# An antibody Fv against a charged helical face of an ArsR family regulator

A surface that mixes exposed hydrophobic side chains with charges of both signs asks a binder to cover the former without leaving the latter short of water or partners. The target here, an ArsR family transcriptional regulator from Candidatus Verstraetearchaeota, poses this problem along a helix where methionine and leucine lie among lysine, arginine and glutamate. All structures and binding outcomes described are computed, and none is measured.

Target sequence: MDDKEFSNVAPLDLVILDLLRKKDGSLKDNELFEMLKTMIKDISYSKLNKALMKLELRGKINVSSLKKERLITLKSKEA

Starting Fv: VH: QVQLQQSAAELARPGASVKMSCKASGYTFTYYDMHWVKQRPGQGLEWIGYIEIEDGNTEYNQNFKDKTTLTADKSSSTAYMQLNSLTSEDSAVYYCARDRFAVPFSYWGQGTLVTVSA VL: DIVLTQSPASLAVSLGQRATISCRASESVSDDGINLLNWFQQTPGQPPKLLIYGGSRLASGVPARFSGSGSGTDFSLNIHPMEEDDTAMYFCQQSLSSPYTFGGGTKLEIK

In silico complex, binder last:
């Protein structure tokens, strides 16, 4: 039995990376949030923004502007 | 482009209250938290707290918990800060600031000067 | 509360030389190798402007003569070469834990 049985709640940053991979490496921030709402009970933009900040600082994603939206993309070496 | 337009300077007497505004444009207001920062003349910066626009939840620096009320109106894309029981120590410039998506405090309002005098 | 102590409080640097400003935190502002330490520039009458985030990442539109370094509790902002427009107040800030505290500031001017 894997020691991870007691923690089936994947860290938000890993869930985000998985969703980005499934969407060919990019998502708009509103699209990502709506997908997360269907998967994670207590998701908020505050939590999403903190996770995205950490992922960007770790070099896992890039966040760019799209008018009123943000485009979130996997960095090529992370895909 | 992202803009945070703050309300005009306030002149108030000790014991009064003031309510200032921060009108956001150029982005989806509910996607980001709004932070507030105090700066007394010639002094440093002091974090007051923030409001989660989507849910209305707030978090305050303990030093401001009984002084300050943060609210927001989603329909007008406007955040508000009310200061109560004003003293001369409340004379300062007050800024609203939004994080740039994954980058903290990259967009600031121009500031609202509050002057408290007898 | 995480207290940030900046040094020096005031610094005068000749044009073209290096300015170095220190920020020391009362406890680590690093989380899993991520430094949650930011630097701001403020000129009189203006709001603060973000220069460096994540300890060392340059904010958009900021000249490359600004750089940040450090980890844990000890951080530095470097400006090289010093230019006339760099005369300002500089603040560090931690964004690891509430309250998100600022350093006391460093006044930088041309010698």
């Amino acid at each position: 039995m894997d020691d991870k049985e007691f923690s089936n709640v994947a860290p938000l940053d890993l869930v985000i990376l998985d969703l980005l991979r499934k969407k060919d490496g990019s998502l708009k921030d509103n699209e990502l949030f709506e997908m997360l709402k269907t998967m994670i009970k207590d998701i908020s933009y505050s939590k999403l923004n903190k996770a995205l900040m950490k992922l960007e600082l770790r070099g896992k994603i890039n966040v760019s502007s799209l008018k009123k939206e943000r485009l979130i993309t996997l960095k090529s070496k992370e895909a | 482009q992202v803009q945070l337009q703050q309300s005009a300077a306030e002149l108030a007497r000790p014991g009064a209250s003031v309510k200032m505004s921060c009108k956001a444009s150029g982005y989806t207001f509910t996607y980001y938290d709004m932070h507030w920062v105090k700066q007394r003349p010639g002094q440093g910066l002091e974090w007051i707290g923030y409001i989660e626009i989507e849910d209305g939840n707030t978090e305050y620096n303990q030093n401001f918990k009984d002084k300050t009320t943060l609210t927001a109106d989603k329909s007008s894309s406007t955040a508000y800060m009310q200061l109560n029981s004003l003293t001369s120590e409340d004379s300062a410039v007050y800024y609203c600031a939004r994080d740039r998506f994954a980058v903290p405090f990259s967009y600031w309002g121009q500031g609202t000067l509050v002057t408290v005098s007898a | 509360d995480i207290v940030l102590t900046q040094s020096p409080a005031s610094l005068a640097v000749s044009l073209g030389q290096r300015a170095t400003i220190s920020c020391r935190a009362s406890e680590s502002v690093s989380d899993d190798g991520i430094n949650l330490l930011n630097w701001f520039q403020q000129t009189p009458g203006q709001p603060p402007k973000l220069l460096i985030y994540g300890g060392s990442r340059l904010a958009s539109g900021v000249p490359a003569r600004f750089s940040g370094s450090g980890s844990g509790t000890d951080f530095s902002l470097n400006i090289h070469p010093m230019e006339e427009d760099d005369t300002a107040m500089y603040f560090c800030q931690q964004s690891l834990s509430s309250p998100y505290t600022f350093g006391g500031g460093t006044k930088l001017e041309i010698k």

Binder residues carry H: for the heavy chain or L: for the light chain, while target residues have no prefix. Numbering is sequential along each chain and follows no antibody scheme. Each variant is built on, and compared with, the incumbent, the best design so far.

At the start, CDR-H1 and CDR-H2 meet D29, Y45, S46 and N49. CDR-H3 rests against L52, M53, E56, V63 and R70. The light chain covers M53 and L57 and pairs two aspartates with K54 and R58.

## CDR-H1 and the light-chain rim

H:Y31R improves predicted binding and becomes the incumbent. The CDR-H1 tyrosine lies against D29 and Y45, with a backbone hydrogen bond to N49. Arginine preserves the Y45 and N49 contacts and forms a salt bridge with D29. The likely advantage is that its long side chain can still lie along an aromatic ring while offering the carboxylate a positive partner. Across the interface, L:D31 and L:D32 also gain polar contacts with R58.

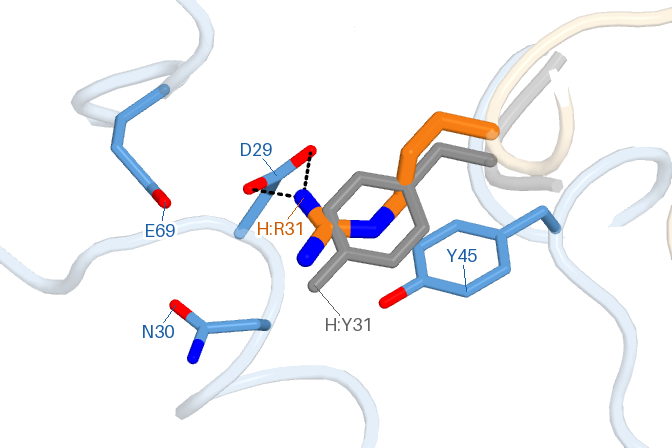
H:Y31R beside D29, Y45 and E69, with the old side chain in gray, the new one in orange and target residues in blue. These views use one predicted model apiece and draw its polar contacts as dashes; some don't hold up in repeat predictions, and the text doesn't count them.

With H:D33Y, predicted binding is sharply reduced. The aspartate sits against S46 and hydrogen-bonds to it, whereas the tyrosine variant cannot be placed reliably on the target. This single edit suggests a snug polar site with little room for a ring.

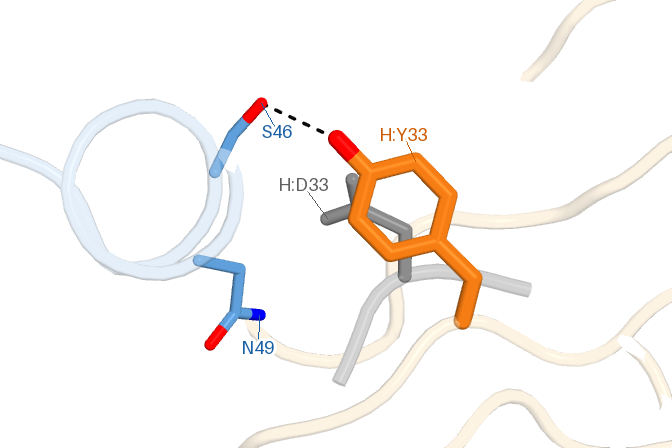
H:D33Y near target S46 and N49.

L:R57K leaves predicted binding essentially unchanged, and the incumbent stays. In CDR-L2, arginine both touches target L57 and hydrogen-bonds to its backbone. Lysine keeps only the packing, so that hydrogen bond appears to contribute little.

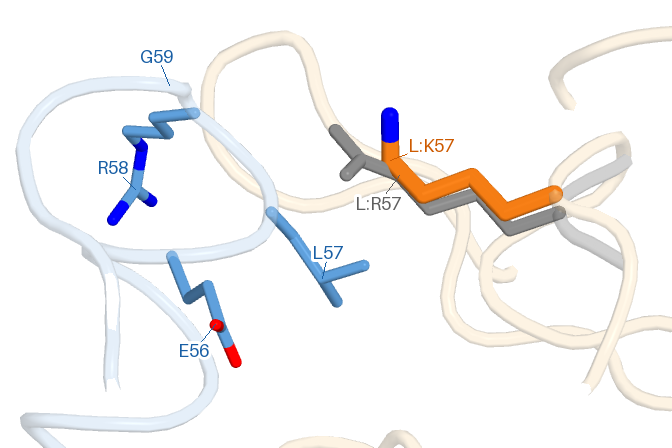
L:R57K alongside target E56, L57, R58 and G59.

The variant H:Y27A/H:R31G/H:Y50R/L:Y100D reduces predicted binding. Glycine retains the backbone bond to N49 but gives up the side-chain contacts with D29 and Y45. H:R50 loses the tyrosine's hydrogen bond to K50, and the other edits remove faint contacts with K68 and K50. The Fv shifts, bringing H:E52 onto Y45 and giving L:S95 and L:L96 backbone hydrogen bonds to K50. Losing H:R31 is a plausible cause, though it is not isolated here.

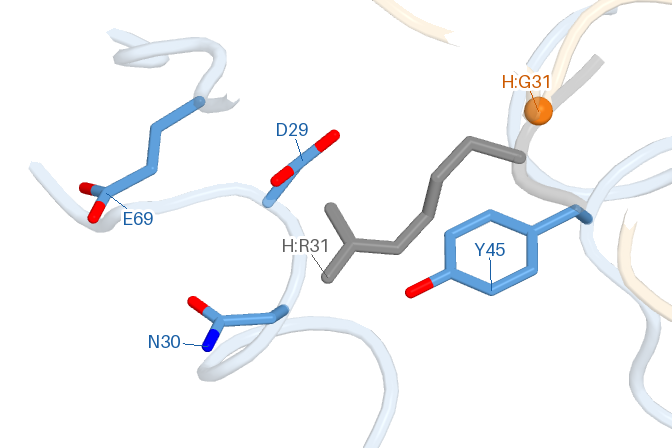
H:R31G with target D29, N30, Y45 and E69.

After L:Y100G, predicted binding is about the same, and the edit is not kept. This CDR-L3 tyrosine only grazes K50, and glycine makes no lasting contact. The ring seems dispensable for recognition.

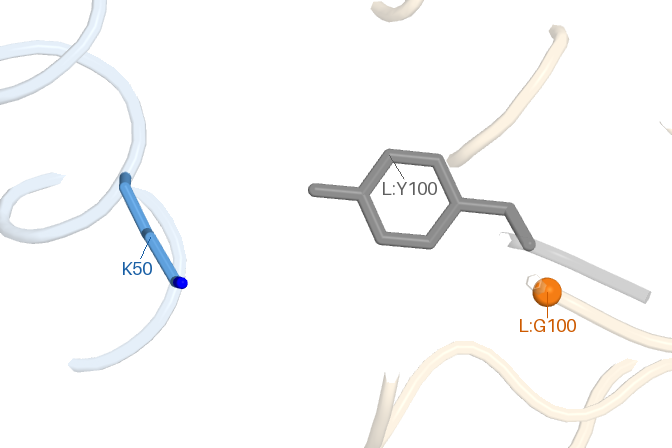
L:Y100G near target K50.

H:R31I/L:I34S/L:L36T greatly reduces predicted binding, and no dependable model of the complex emerges. Isoleucine cannot reproduce the salt bridge to D29. In CDR-L1, small polar residues replace L:I34, which covers K54, L57 and R58, and L:L36, which lightly meets M53, K54 and L57. The variant probably weakens two separate patches at once, in unknown proportions.

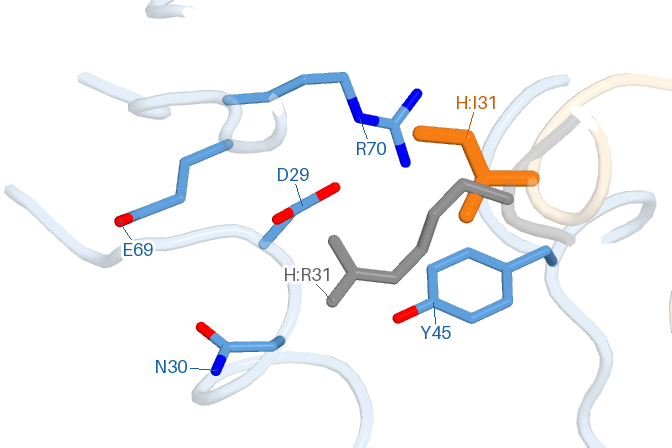
H:R31I among target D29, Y45, E69 and R70.

## The heavy-chain loops around Y45, V63 and R70

For H:G26A/H:F101R/L:R57K, predicted binding is reduced. The CDR-H3 phenylalanine rests on V63 and R70. Arginine stays against V63, bonds to its backbone, forms a salt bridge with E56 and makes a backbone hydrogen bond to R70. Elsewhere, however, H:A102 leaves E56, and hydrogen bonds from H:Y50 to K50 and from L:D31 to R58 disappear. Position H:26 remains marginal to K68, and L:R57K, neutral alone, again drops its bond to L57. New polar contacts evidently need not add up to a better interface.

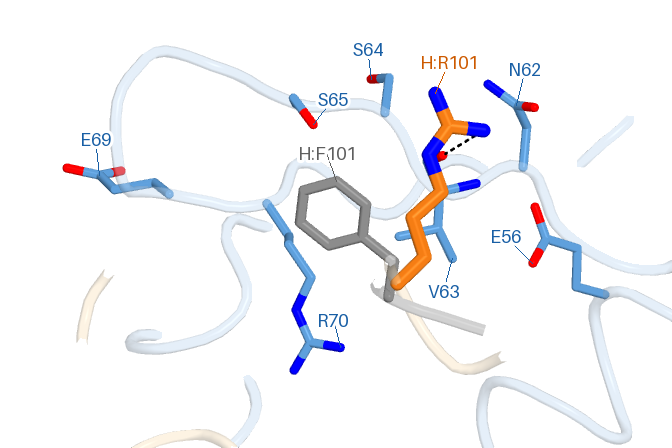
H:F101R facing target E56, V63 and R70.

H:Y27E/H:D33F/H:E54G/L:Y100F also reduces predicted binding, and its bound arrangement is uncertain. In the incumbent, both tyrosines are peripheral, H:E54 leans on Y45, and H:D33 bonds to S46. Phenylalanine cannot make that bond, and the result agrees with H:D33Y, although removing the H:E54 side chain may contribute.

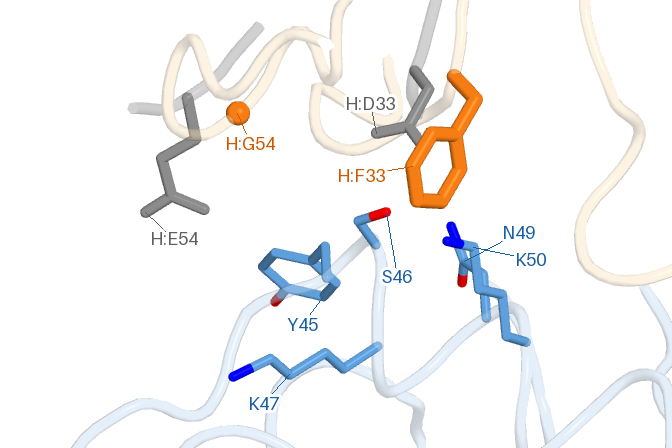
H:D33F/H:E54G near target Y45, S46 and N49, with the variant overlaid on the earlier design's pose.

With H:G26I/H:Y32E/H:F101Y/L:L36M, predicted binding is effectively unchanged, so the incumbent stands. H:E32 replaces packing against R70 with a salt bridge, H:Y101 keeps the phenylalanine's contacts, L:M36 settles onto K50 and M53, and H:I26 has no steady partner. H:Y27 and H:P104 gain packing on K68 and M53, respectively. These gains may be offset, since L:D32 approaches the like charge of D13, H:A102 leaves E56, and the hydrogen bonds from H:Y50 to K50 and L:D31 to R58 are lost.

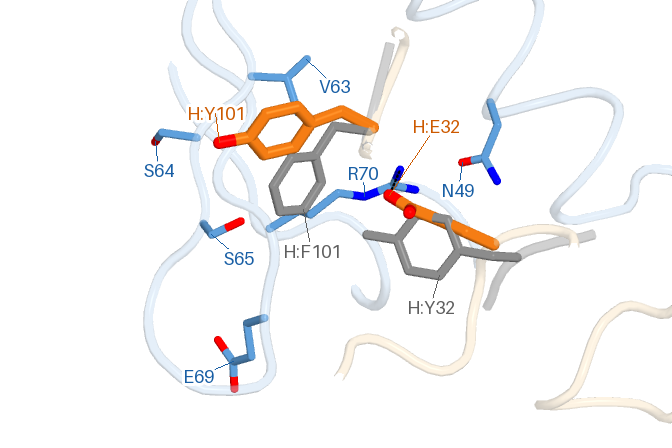
H:Y32E/H:F101Y around target N49, V63 and R70.

H:Y32E/H:Y50E likewise makes no appreciable difference to predicted binding and is not retained. Here H:E32 trades the ring's contact with R70 for a hydrogen bond to N49. H:E50 loses the bond to K50 and forms no salt bridge in its place, a reminder that opposite charges also need suitable geometry to pair.

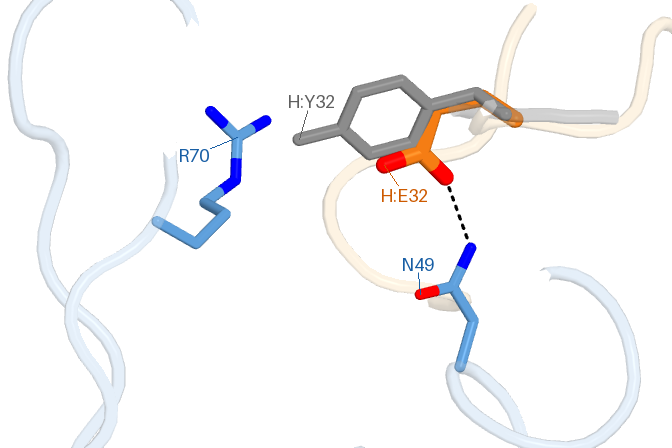
H:Y32E with target N49 and R70.

H:E54Q/H:F101N improves predicted binding, and both edits carry forward. Glutamine in CDR-H2 lies against Y45 as glutamate does, while asparagine keeps V63 but no longer packs against R70. These contacts do not explain the gain. Removing a charge beside Y45 could lower the cost of shedding water, but neither edit is tested alone.

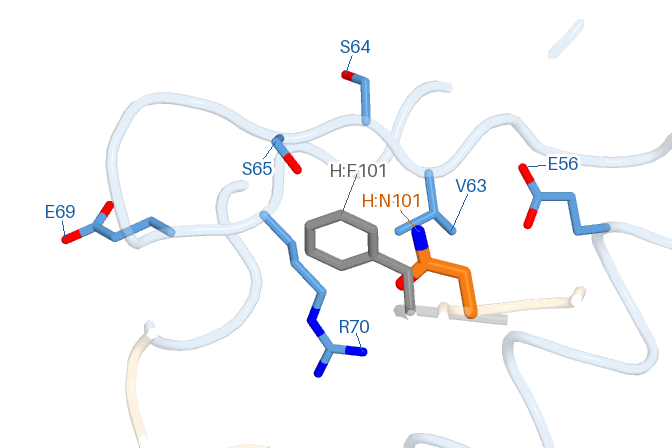
H:F101N near target E56, V63 and R70.

The conservative set H:Y32F/H:D55N/H:R100K/L:I34V improves predicted binding further and gives the next incumbent. H:F32 still rests on R70, H:N55 still brushes S44, and H:K100, like the arginine, has no steady target partner. Valine keeps L57 and R58 but releases K54. Elsewhere, H:R31 adds packing against D29, and L:D31 loses its backbone bond to R58. No single change clearly accounts for the result.

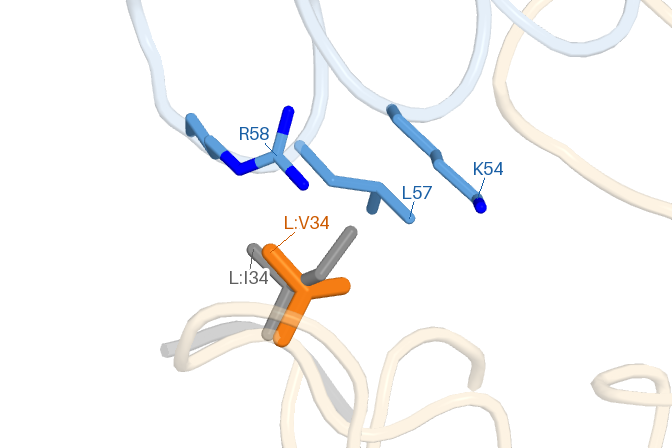
L:I34V beside target K54, L57 and R58.

## Along the helix from Y45 to R58

For H:E52W/H:N101G/L:D32S/L:L36F, predicted binding is strongly reduced, with no trustworthy placement of the Fv. Tryptophan adds bulk where H:E52 meets S46. Glycine removes an asparagine that, in this incumbent, touches V63 and hydrogen-bonds to R70. Serine cannot sustain the L:D32 salt bridge with R58, and phenylalanine replaces a leucine only loosely engaged with M53 and L57. Crowding and lost polar contacts are both plausible causes.

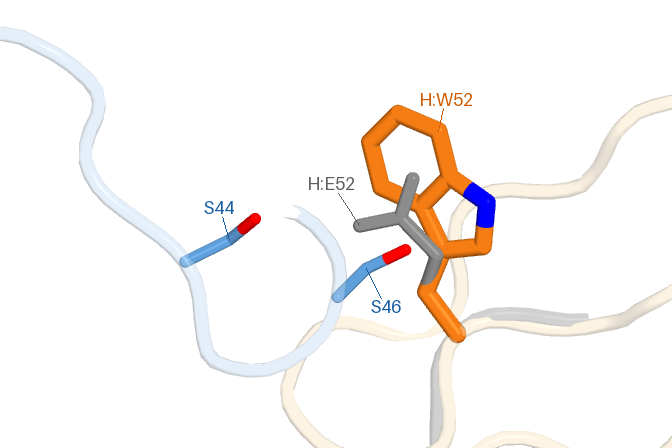
H:E52W near target S44 and S46, with the variant superimposed on the earlier design's pose.

H:R31M/H:Y50D/L:Y100F reduces predicted binding. Methionine preserves the Y45 packing and the backbone bond to N49, but not the salt bridges that H:R31 now makes with both D29 and E69. The other edits remove contacts with K50, while H:E52 gains a hydrogen bond to S44. Because earlier variants give up those K50 contacts without clear cost, the missing positive charge is the likeliest explanation.

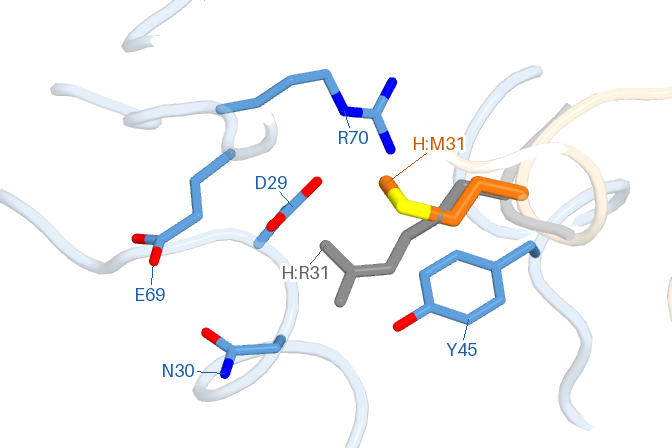
H:R31M beside target D29, Y45 and E69.

A large reduction in predicted binding follows H:D33Y/H:A102I/L:D32Q/L:V34Y, and the new contacts cannot be assigned with confidence. H:D33Y is already damaging alone, so little can be concluded about its companions. They enlarge the alanine nestled against M53, E56 and L57, neutralize the partner of R58, and put a ring where valine covers L57 and R58.

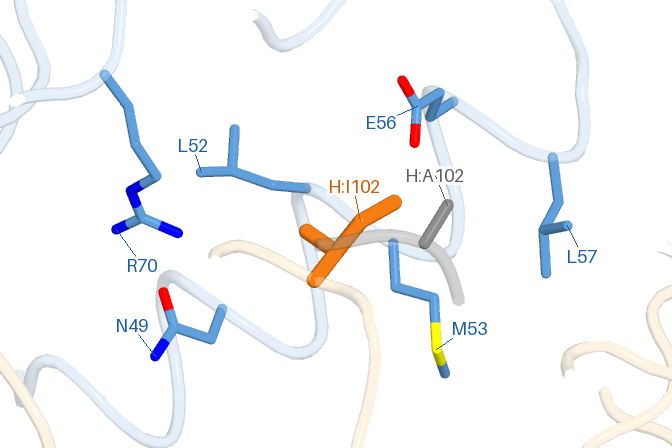
H:A102I among target L52, M53, E56 and L57.

With H:Y50F/H:A102K/L:D31E, predicted binding is reduced. Lysine touches E56 and L57 but forms no salt bridge, and it loses alanine's M53 contact and backbone bond to E56. Phenylalanine lacks the hydroxyl that bonds to K50 and merely skims S46. L:E31 keeps the bridge to K54, but neighboring L:D32 loses its bridge to R58, and H:R31 packs less against D29. A close fit around H:A102 would be consistent with this result, though the edits cannot be separated.

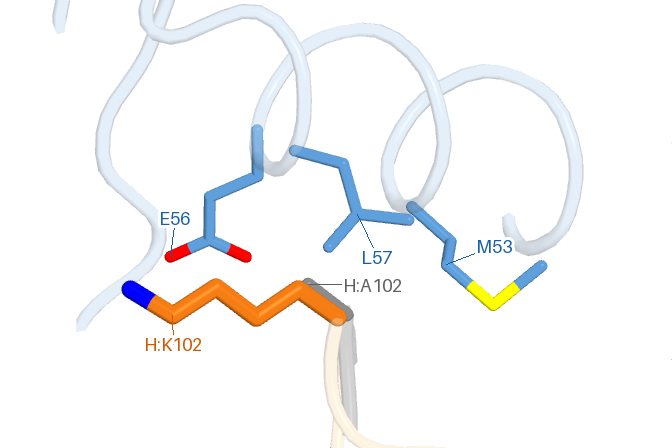
H:A102K against target M53, E56 and L57.

H:M34I/H:V103Q/L:L36Y improves predicted binding and becomes the incumbent. Neither heavy-chain position holds a target contact before or after, and L:Y36 only brushes K54 and L57, where leucine brushes M53 and L57. The larger changes lie nearby: H:D99 comes onto M53, and L:D32 takes over the K54 salt bridge from L:D31. H:R31 also loses packing against D29. An indirect adjustment of the loops is possible, but no individual edit can be credited.

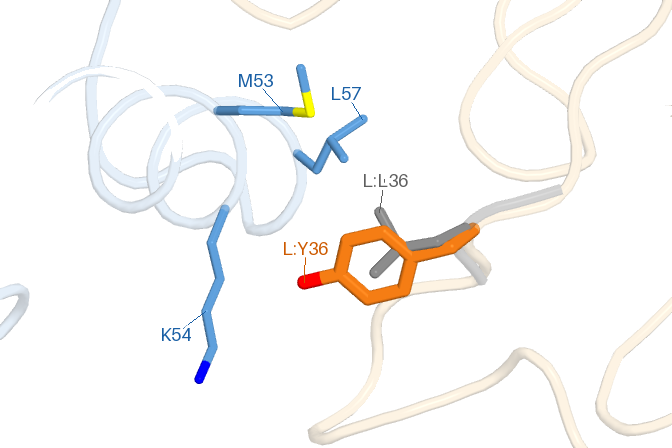
L:L36Y near target M53, K54 and L57.

## The assembled interface

This last incumbent is the best design overall, with predicted binding greatly improved over the start and a confidently modelled interface. It carries H:Y31R/H:Y32F/H:M34I/H:E54Q/H:D55N/H:R100K/H:F101N/H:V103Q and L:I34V/L:L36Y.

Final Fv: VH: QVQLQQSAAELARPGASVKMSCKASGYTFTRFDIHWVKQRPGQGLEWIGYIEIQNGNTEYNQNFKDKTTLTADKSSSTAYMQLNSLTSEDSAVYYCARDKNAQPFSYWGQGTLVTVSA VL: DIVLTQSPASLAVSLGQRATISCRASESVSDDGVNYLNWFQQTPGQPPKLLIYGGSRLASGVPARFSGSGSGTDFSLNIHPMEEDDTAMYFCQQSLSSPYTFGGGTKLEIK

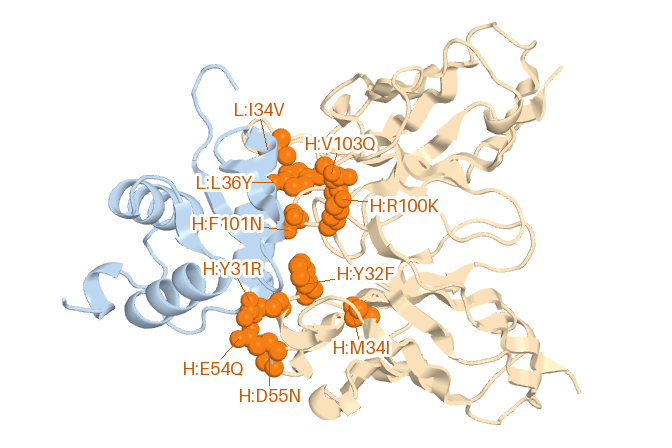
The whole final complex, with the target in pale blue, the binder in pale orange and side chains that differ from the start as orange spheres.

The predictions favor matched charges on either side of a compact hydrophobic center. The clearest preferences, each supported by a single edit, are arginine at H:31, reaching D29 and E69 while lying along Y45, and the short aspartate at H:33, bonded to S46. At the other end of the helix, combined edits suggest keeping an acid at L:32 for K54 and R58.

Between these anchors, the favored design sets the small H:A102 against M53, E56 and L57, and surrounds L57 with L:V34, L:Y53 and L:R57, where lysine also serves. Neutral amides suit H:54 beside Y45 and H:101 beside V63 and R70, although their benefit is seen only as a pair. L:100 tolerates loss of its side chain, and the hydrogen bond from H:50 appears optional.

The predictions disfavor aromatic residues at H:33 and loss of the positive charge at H:31. Less certainly, they argue against enlarging H:102, neutralizing L:32, or making L:34 and L:36 small and polar together. Preserving the anchors and the close fit between them appears to matter more than adding contacts.